Antibody Fv variants against thiol peroxidase

The target is thiol peroxidase: MTNVTFKGSPVTLRGAEVNEGDLAPDFSVLANDLSEVKMSDFEGKVRLISVVPSIDTGTCDKQTRRFNEEAAELDNVQILTISNDLPFAQKRWCAAAGIDNIQVVSDHRDLSFGESYGVVIDELRLLARSVFVIDSEGVVAYKQIVPEVSEHPDYEAALKHAKSLI

The starting Fv, numbered sequentially along its heavy chain (HC) and light chain (LC), is: VH: EVQLVESGGGLVQPGGSLRLSCAASGFTLSSYAMNWVRQAPGKGLEWVSWIYRTVSLIYYADSVKGRFTISRDNAKNSLSLQMNSLRDEDTAVYYCARGEKMGRQLVMDVWGQGTTVTVSS VL: DIQMTQSPSSVSASVGDRVTITCRASQGISNRLAWYQQKPGKAPKFLIYAASTLQSGVPSRFSGSGSGTDFTLTISSLQPEDFATYYCLQVQSRPLTFGGGTKVEIK

Structure prediction before any mutation:
Amino acid sequence: MTNVTFKGSPVTLRGAEVNEGDLAPDFSVLANDLSEVKMSDFEGKVRLISVVPSIDTGTCDKQTRRFNEEAAELDNVQILTISNDLPFAQKRWCAAAGIDNIQVVSDHRDLSFGESYGVVIDELRLLARSVFVIDSEGVVAYKQIVPEVSEHPDYEAALKHAKSLI
Amino acid sequence: EVQLVESGGGLVQPGGSLRLSCAASGFTLSSYAMNWVRQAPGKGLEWVSWIYRTVSLIYYADSVKGRFTISRDNAKNSLSLQMNSLRDEDTAVYYCARGEKMGRQLVMDVWGQGTTVTVSS
Amino acid sequence: DIQMTQSPSSVSASVGDRVTITCRASQGISNRLAWYQQKPGKAPKFLIYAASTLQSGVPSRFSGSGSGTDFTLTISSLQPEDFATYYCLQVQSRPLTFGGGTKVEIK
Repeated sequence: MTNVTFKGSPVTLRGAEVNEGDLAPDFSVLANDLSEVKMSDFEGKVRLISVVPSIDTGTCDKQTRRFNEEAAELDNVQILTISNDLPFAQKRWCAAAGIDNIQVVSDHRDLSFGESYGVVIDELRLLARSVFVIDSEGVVAYKQIVPEVSEHPDYEAALKHAKSLI
Repeated sequence: EVQLVESGGGLVQPGGSLRLSCAASGFTLSSYAMNWVRQAPGKGLEWVSWIYRTVSLIYYADSVKGRFTISRDNAKNSLSLQMNSLRDEDTAVYYCARGEKMGRQLVMDVWGQGTTVTVSS
Repeated sequence: DIQMTQSPSSVSASVGDRVTITCRASQGISNRLAWYQQKPGKAPKFLIYAASTLQSGVPSRFSGSGSGTDFTLTISSLQPEDFATYYCLQVQSRPLTFGGGTKVEIK
């Protein structure tokens, strides 16, 4: 059971619990063009999954640019940003931010990712801010669910784990 | 071929310490998570500890937490289990086992022959 | 923690008999169950993963079935080399937990 707050108020996380050392669950999310993106599409790569409640925060812009820059130097690392924003809103945001090295995908339709990773904020139907690093064999090597949704994750720790796995 | 060989078992008094080793051959240890599993005389199998392919993740059974330390030396292709504050109930054959991904599950596919630890006055 | 209840604890059977061993998990584990065979004085031998998939080299007389909480290992025609103790193992979550074992004795 993970205690999470949004602007200081407790919220309830829904979904299956995923722990470090487990095989990462599969999921099906939507790309900007509504095509399906699955975890299995990235088999053999280290995967860094950045989960945000919404792309509409300035925090997300700074962090996404940081990952976009780091992705160019990380062979065999796939970086995803997942939120419940509609694919159309994500596309507009990516174009405005100049993002071309990481993939931004939507879990809005089915909550396939959120339910499988236990990060759905039940009260809001948004995803709790979190980061997962998954090794090339599909094992969860690093997990952080940020205790206060509005605060930054430790992206440096996540990148360090991802780099150590390649 | 692919083999795991445990060593370091023996007779030890309660409260004593013992260090087990597991030598891997025929494969690169650094590509695999590793387990220790034990079996008391006439009893079933009990999972003891697990270590990720790096030292960043380690898990222990509650019965051994704080007393046992799993470690790995990937350069020497070896796994170790340091056992401190040993108790009578730690008497068992200790196996090391390789964690392998099969059918989207992590299973223990290759086991060593075991090494016997006896804790007795 | 997930507890595995294995039954029977022992069975005596003749060569050629069908032997059925069951495991029940204390909570749902999907198909995340493995079966092992252990002969006296030997390390466990890996037989089945994902509840029903035979490891390479395992004779086809062995089969596994089940999902969720109830699982079965079947030996369709018992052979002399099948005298052993059989264990199920849940691999859903740590701590990994084995069933108590089923000793198969040849009459």

All structures and outcomes here are computed rather than measured, with each effect drawn from a comparison of how predicted interfaces score.

Trial 1. Q: HC Arg104, in CDR-H3, hydrogen-bonds to the backbone of target Ala24. What does the replacement p.Arg104Val do? A: The variant comes out far behind the starting design in the prediction, and it cannot be placed on the target with confidence. Valine is short, branched and nonpolar, so this position may need a longer or more polar side chain. The starting design remains the running best.

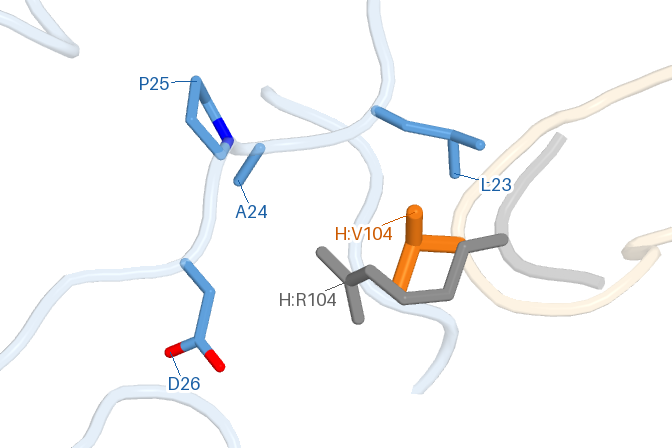
HC p.Arg104Val is shown with the old side chain in gray, the new one in orange, and target Leu23, Ala24, Pro25 and Asp26 in blue. In every panel, a dashed line is a polar contact in that particular model; the discussion ignores those that don't recur across predictions.

Trial 2. Q: HC Leu57, in CDR-H2, rests against target Glu20 in a loop and target Ala141 in a strand. How does p.Leu57Ile fare? A: It is predicted to boost binding greatly and becomes the running best. Isoleucine touches the same residues, so the contacts alone do not explain the gain. It is similarly hydrophobic but branches closer to the backbone, a shape that may fit better between loop and strand.

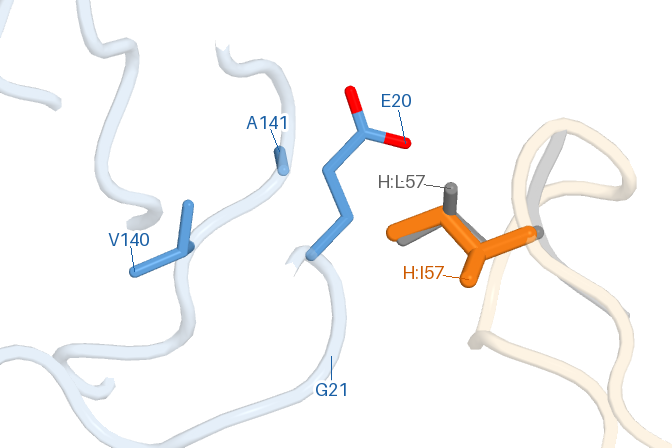
HC p.Leu57Ile is shown beside target Glu20, Gly21, Val140 and Ala141.

Trial 3. Q: HC Ile57 lies against target Ala141 and the acidic Glu20. What happens when p.Ile57Lys puts a positive charge there? A: The predicted effect is strongly negative, and isoleucine stays. Lysine still touches target Glu20 and forms a salt bridge with it, but loses Ala141. The charge pair apparently cannot make up for a close hydrophobic fit against the strand.

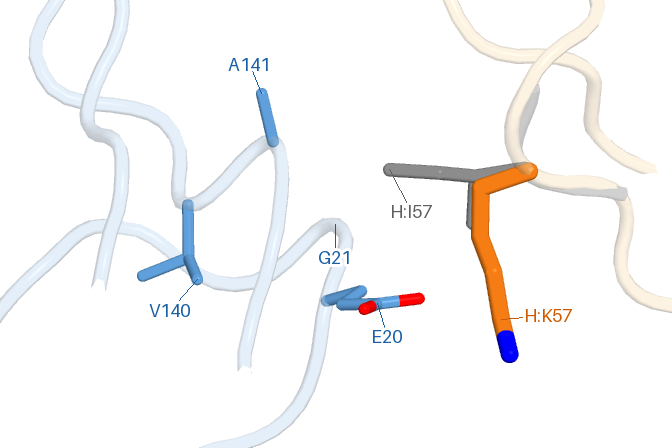
HC p.Ile57Lys appears with target Glu20, Gly21, Val140 and Ala141.

Trial 4. Q: What if p.Ile57Tyr puts an aromatic ring where HC Ile57 meets target Glu20 and Ala141? A: This variant is far inferior to the running best by the score and is set aside. No reliable arrangement of the complex emerges, so the tyrosine's contacts are unknown. Its ring may be too bulky for a space that suits isoleucine.

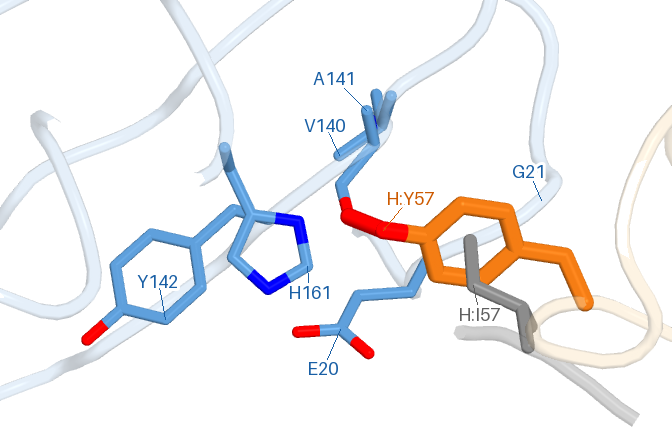
HC p.Ile57Tyr is drawn among target Glu20, Gly21, Val140, Ala141, Tyr142 and His161.

Trial 5. Q: HC Leu106, in CDR-H3, covers the hydrophobic target residues Leu23 and Val139. What follows from p.Leu106Val? A: It is predicted to diminish binding sharply, so leucine is retained. Valine keeps the contact with target Leu23 but no longer reaches Val139. Being a carbon shorter, it probably fills this nonpolar patch less completely.

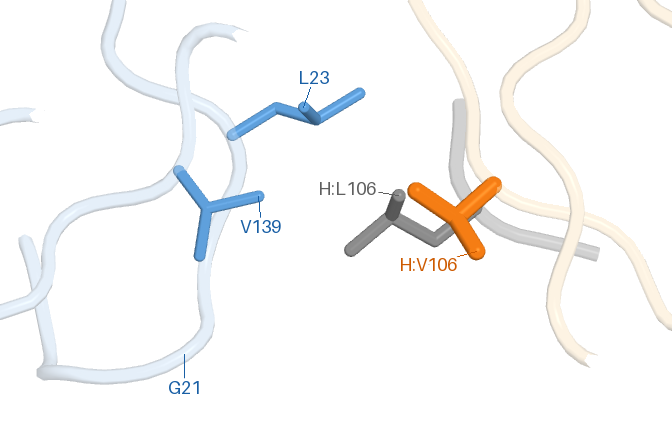
HC p.Leu106Val is shown with target Gly21, Leu23 and Val139.

Trial 6. Q: LC Arg94, in CDR-L3, hydrogen-bonds to the backbone of target Gly21 and forms a salt bridge with target Asp22. How does p.Arg94Leu compare? A: It comes out far behind in the prediction, leaving the running best unchanged. Where the variant sits on the target is uncertain. A leucine side chain offers neither a charge nor a hydrogen-bond donor, so the Fv likely loses an anchor on this acidic loop.

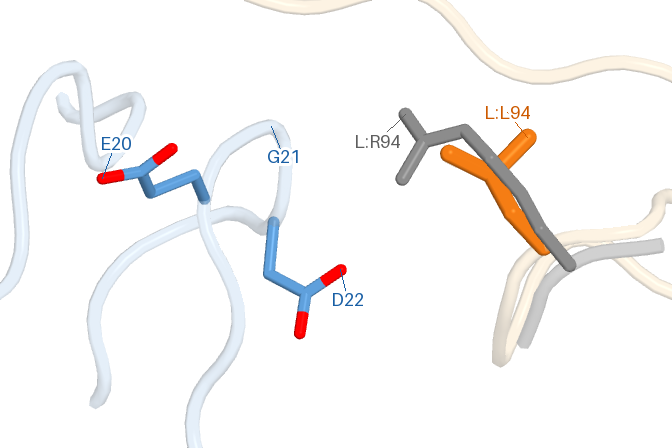
The LC p.Arg94Leu variant is laid onto the earlier design's pose, with target Glu20, Gly21 and Asp22.

Trial 7. Q: In the running best, HC Arg104 only grazes target Leu23 and Asp26. What is the effect of p.Arg104Gln? A: The predicted effect is positive, and the replacement is carried forward. Glutamine merely brushes target Leu23, so no new contact accounts for the gain. Taken with the valine result, which comes from the starting design, this suggests that a flexible polar side chain suits the position and that the charge is dispensable.

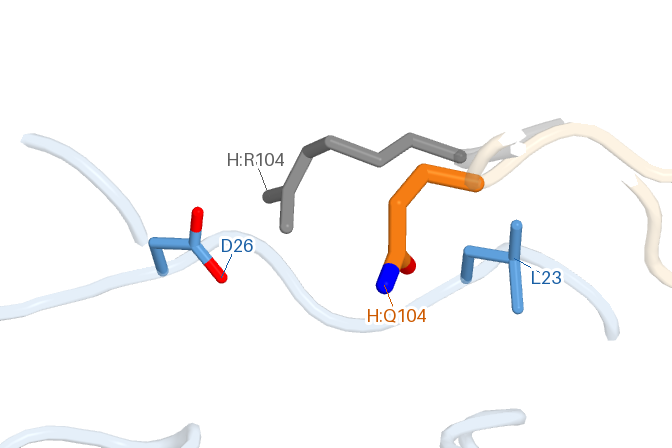
HC p.Arg104Gln appears beside target Leu23 and Asp26.

Trial 8. Q: HC Arg53, in CDR-H2, forms a salt bridge with target Asp135. What happens with p.Arg53Lys, which keeps the charge? A: The variant is inferior by the score and is not kept. Lysine pairs with target Glu137 instead. Meanwhile HC Tyr52 loses its packing against target Ala141 and Leu165, and HC Leu106 parts from target Val139. Arginine's broad guanidinium group may hold target Asp135 in a geometry that also seats the surrounding interface.

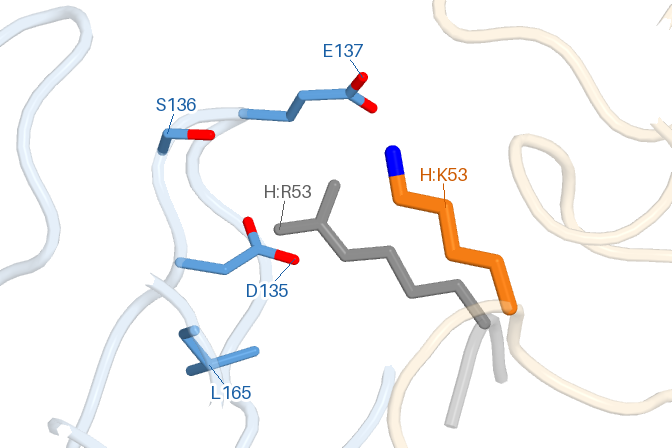
HC p.Arg53Lys is shown with target Asp135, Ser136, Glu137 and Leu165.

Trial 9. Q: HC Val55, in CDR-H2, has no consistent contact with the target. What does removing its side chain through p.Val55Gly do? A: The variant comes out ahead in the prediction and is the new running best. Glycine has no consistent contact either, so the reason is not visible at the interface. It can adopt backbone angles that valine disfavors, which may ease the turn between HC Arg53 and HC Ile57.

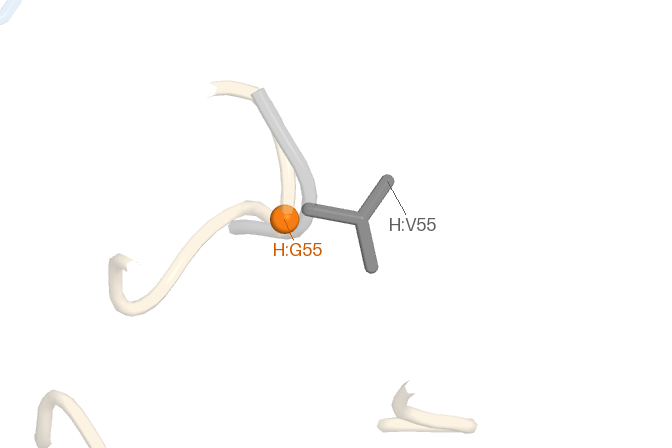
HC p.Val55Gly is shown with no target residue close enough to draw.

Trial 10. Q: HC Gln105, in CDR-H3, makes only glancing contact with target Leu23. How does p.Gln105Tyr fare? A: It is predicted to diminish binding, and glutamine stays. Tyrosine touches target Leu23 just as lightly, while neighboring HC Leu106 loses its contact with target Val139. The large ring may disturb the loop without adding useful packing, although the contacts do not settle the cause.

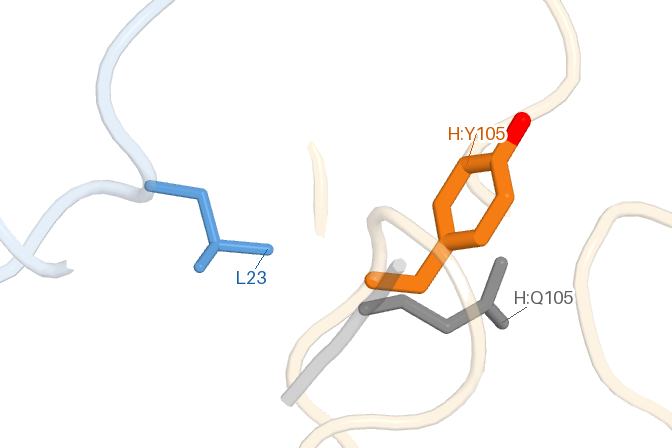
HC p.Gln105Tyr is drawn next to target Leu23.

Trial 11. Q: LC Gln55, in CDR-L2, makes no lasting contact with the target. What comes of p.Gln55His? A: The prediction is about level with the running best, which stays as it is. Histidine does not engage the target either, and the position is probably too remote for this exchange of polar side chains to matter.

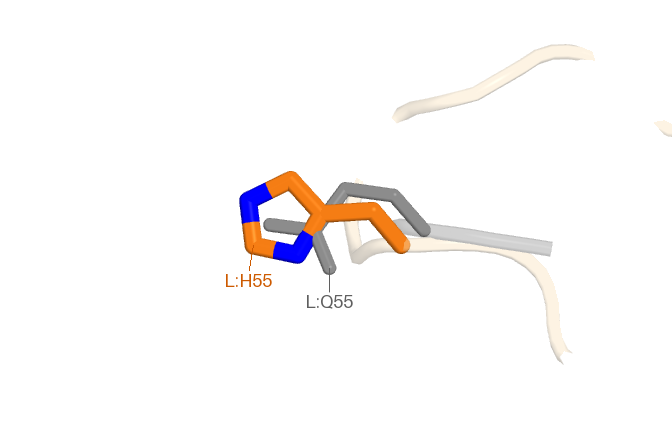
LC p.Gln55His appears without target residues, as none lies near enough.

Trial 12. Q: LC Arg94 still bonds to the backbone of target Gly21 and pairs with target Asp22. What does p.Arg94Leu do now that HC Gln104 and HC Gly55 are present? A: The predicted effect is again strongly negative, and arginine is retained. The Fv shifts on the target, with leucine making a backbone-to-backbone hydrogen bond to target Gly21 and leaning on target Val139. HC Trp50 loses target Gly21, and HC Arg53 gains a hydrogen bond to target Ser136. HC Tyr52 gives up its hydrogen bond to target Asp135 and its contact with Val139, instead resting against Asp135 and bonding to the backbone of target Leu165. These new contacts seem a poor exchange for the salt bridge and the original seating.

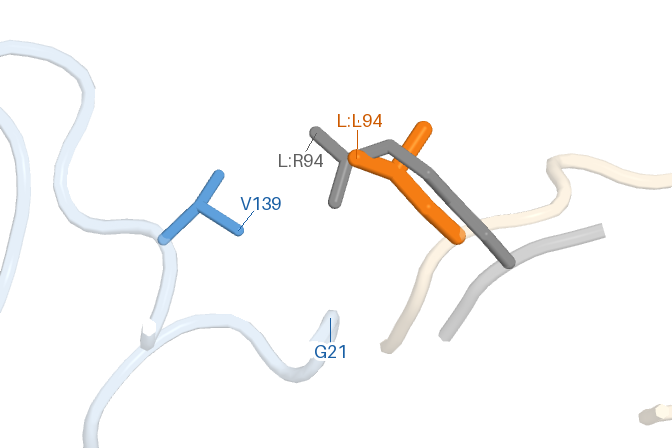
LC p.Arg94Leu is shown with the old binder laid onto the new pose, beside target Gly21 and Val139.

Trial 13. Q: HC Ser56, in CDR-H2, lightly brushes target Ala141 and His161. What happens with the much longer side chain of p.Ser56Arg? A: Predicted binding is essentially unchanged, so serine stays. Arginine forms a salt bridge with target Glu20, hydrogen-bonds to the backbone of Ala141 and lies against His161 in a target helix. The cost of immobilizing and desolvating a long charged side chain may cancel what these contacts offer.

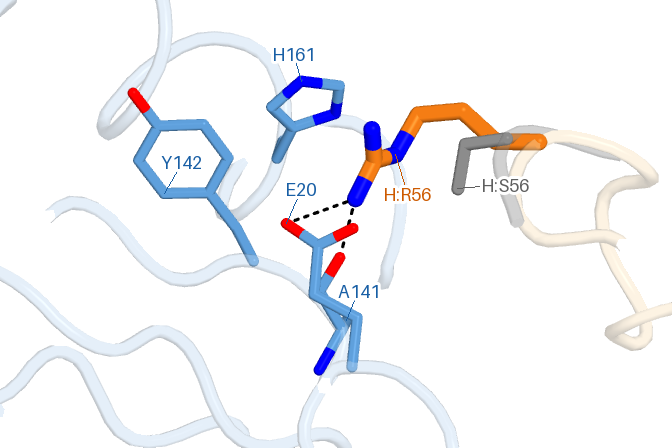
HC p.Ser56Arg is drawn with target Glu20, Ala141, Tyr142 and His161.

Trial 14. Q: HC Gln105 just reaches target Leu23. How does the smaller, nonpolar p.Gln105Val compare? A: It is roughly equal to the running best by the score and is not adopted. Valine also skims target Leu23, and HC Leu106 loses target Val139, as it does with tyrosine here. That loss alone therefore cannot explain the tyrosine result, which may owe more to bulk.

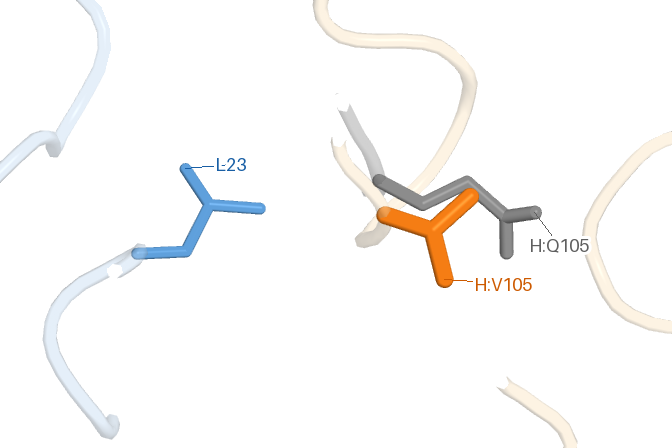
HC p.Gln105Val is shown beside target Leu23.

Trial 15. Q: HC Arg53 lies against target Asp135 and forms a salt bridge with it. What does p.Arg53Tyr do? A: The variant comes out behind in the prediction, and the running best stands. Tyrosine rests on target Leu165 in the helix and leaves Asp135. Since lysine and tyrosine both forfeit the pairing with target Asp135, that particular salt bridge is the likely advantage of arginine.

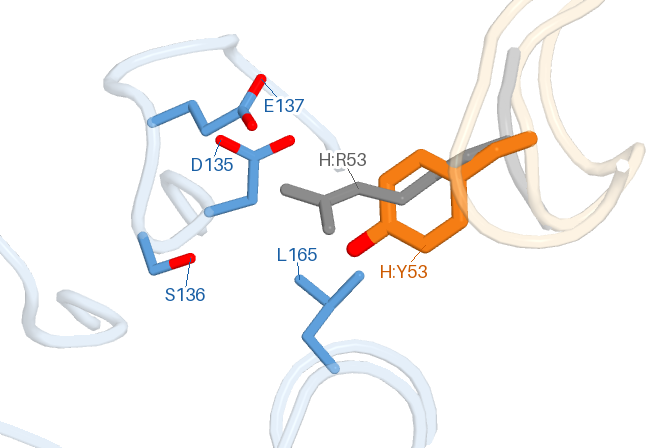
HC p.Arg53Tyr appears with target Asp135, Ser136, Glu137 and Leu165.

Trial 16. Q: HC Met102 sits in CDR-H3 without any regular target contact. What is the effect of p.Met102Leu? A: The predicted effect is about neutral, and methionine remains. Leucine likewise finds no regular partner, so exchanging these similarly sized hydrophobic residues probably leaves the interface undisturbed.

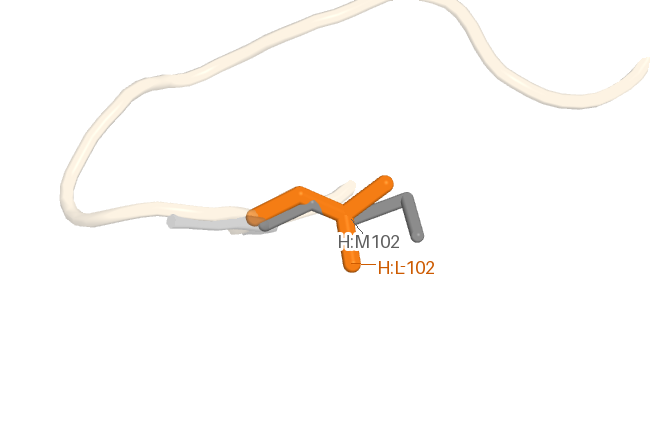
HC p.Met102Leu is shown with no target residue within drawing distance.

Trial 17. Q: HC Ile57 nestles against target Glu20 and Ala141. What happens with p.Ile57Asn, similar in size but polar? A: It is predicted to diminish binding greatly, so isoleucine is kept. The modelled complex is too uncertain to assign contacts. Alongside leucine, lysine and tyrosine, asparagine suggests that this site depends on both hydrophobicity and a particular shape.

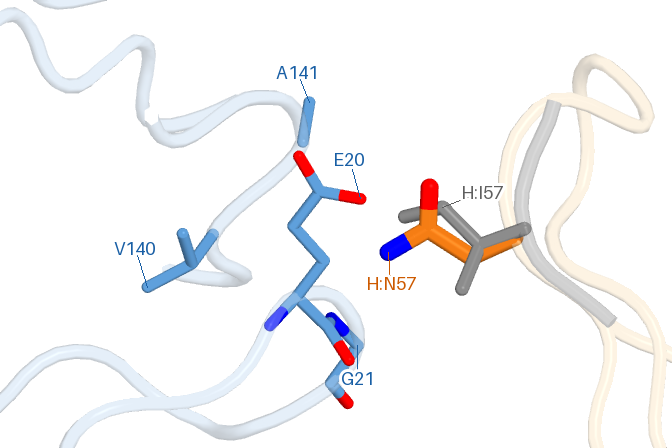
The HC p.Ile57Asn variant is laid onto the earlier design's pose, with target Glu20, Gly21, Val140 and Ala141.

The best design of the series carries HC p.Val55Gly, p.Leu57Ile and p.Arg104Gln. It comes out far ahead of the start in the prediction, and its interface is modelled with confidence. Its sequence is: VH: EVQLVESGGGLVQPGGSLRLSCAASGFTLSSYAMNWVRQAPGKGLEWVSWIYRTGSIIYYADSVKGRFTISRDNAKNSLSLQMNSLRDEDTAVYYCARGEKMGQQLVMDVWGQGTTVTVSS VL: DIQMTQSPSSVSASVGDRVTITCRASQGISNRLAWYQQKPGKAPKFLIYAASTLQSGVPSRFSGSGSGTDFTLTISSLQPEDFATYYCLQVQSRPLTFGGGTKVEIK

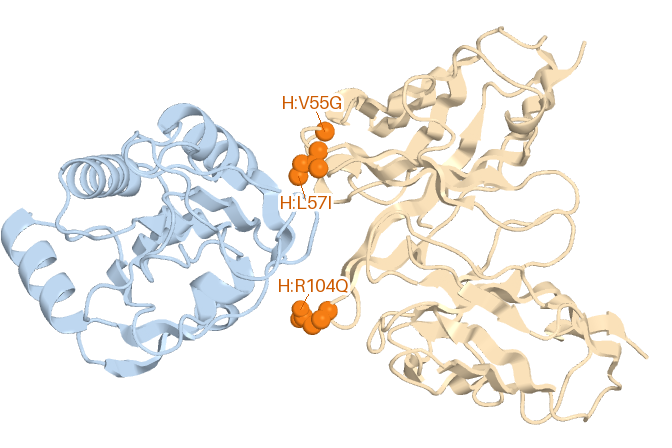
The whole final complex is shown with the target in pale blue, the binder in pale orange and the side chains that differ from the start as orange spheres.

Against this target, the predictions favor close hydrophobic packing flanked by arginines that meet specific aspartates. HC Ile57 fits against target Glu20 and Ala141, and HC Leu106 spans target Leu23 and Val139. HC Arg53 pairs with target Asp135, while LC Arg94 holds target Asp22 and the Gly21 backbone.

Other interface residues are not varied, so their preferences are untested. HC Tyr52 hydrogen-bonds to target Asp135 and touches Val139, Ala141 and Leu165, and HC Trp50 covers target Gly21. HC Tyr59 and HC Lys101 bond to the backbones of target Glu20 and Glu137, respectively, with the lysine also lying against target Leu23.

At the margins, the predictions favor glycine at HC 55 and glutamine at HC 104, and give no reward for the added contacts of arginine at HC 56. They argue against charged, polar or aromatic side chains at HC 57, valine at HC 104 or HC 106, a bulky ring at HC 105, and giving up the arginine at HC 53 or LC 94.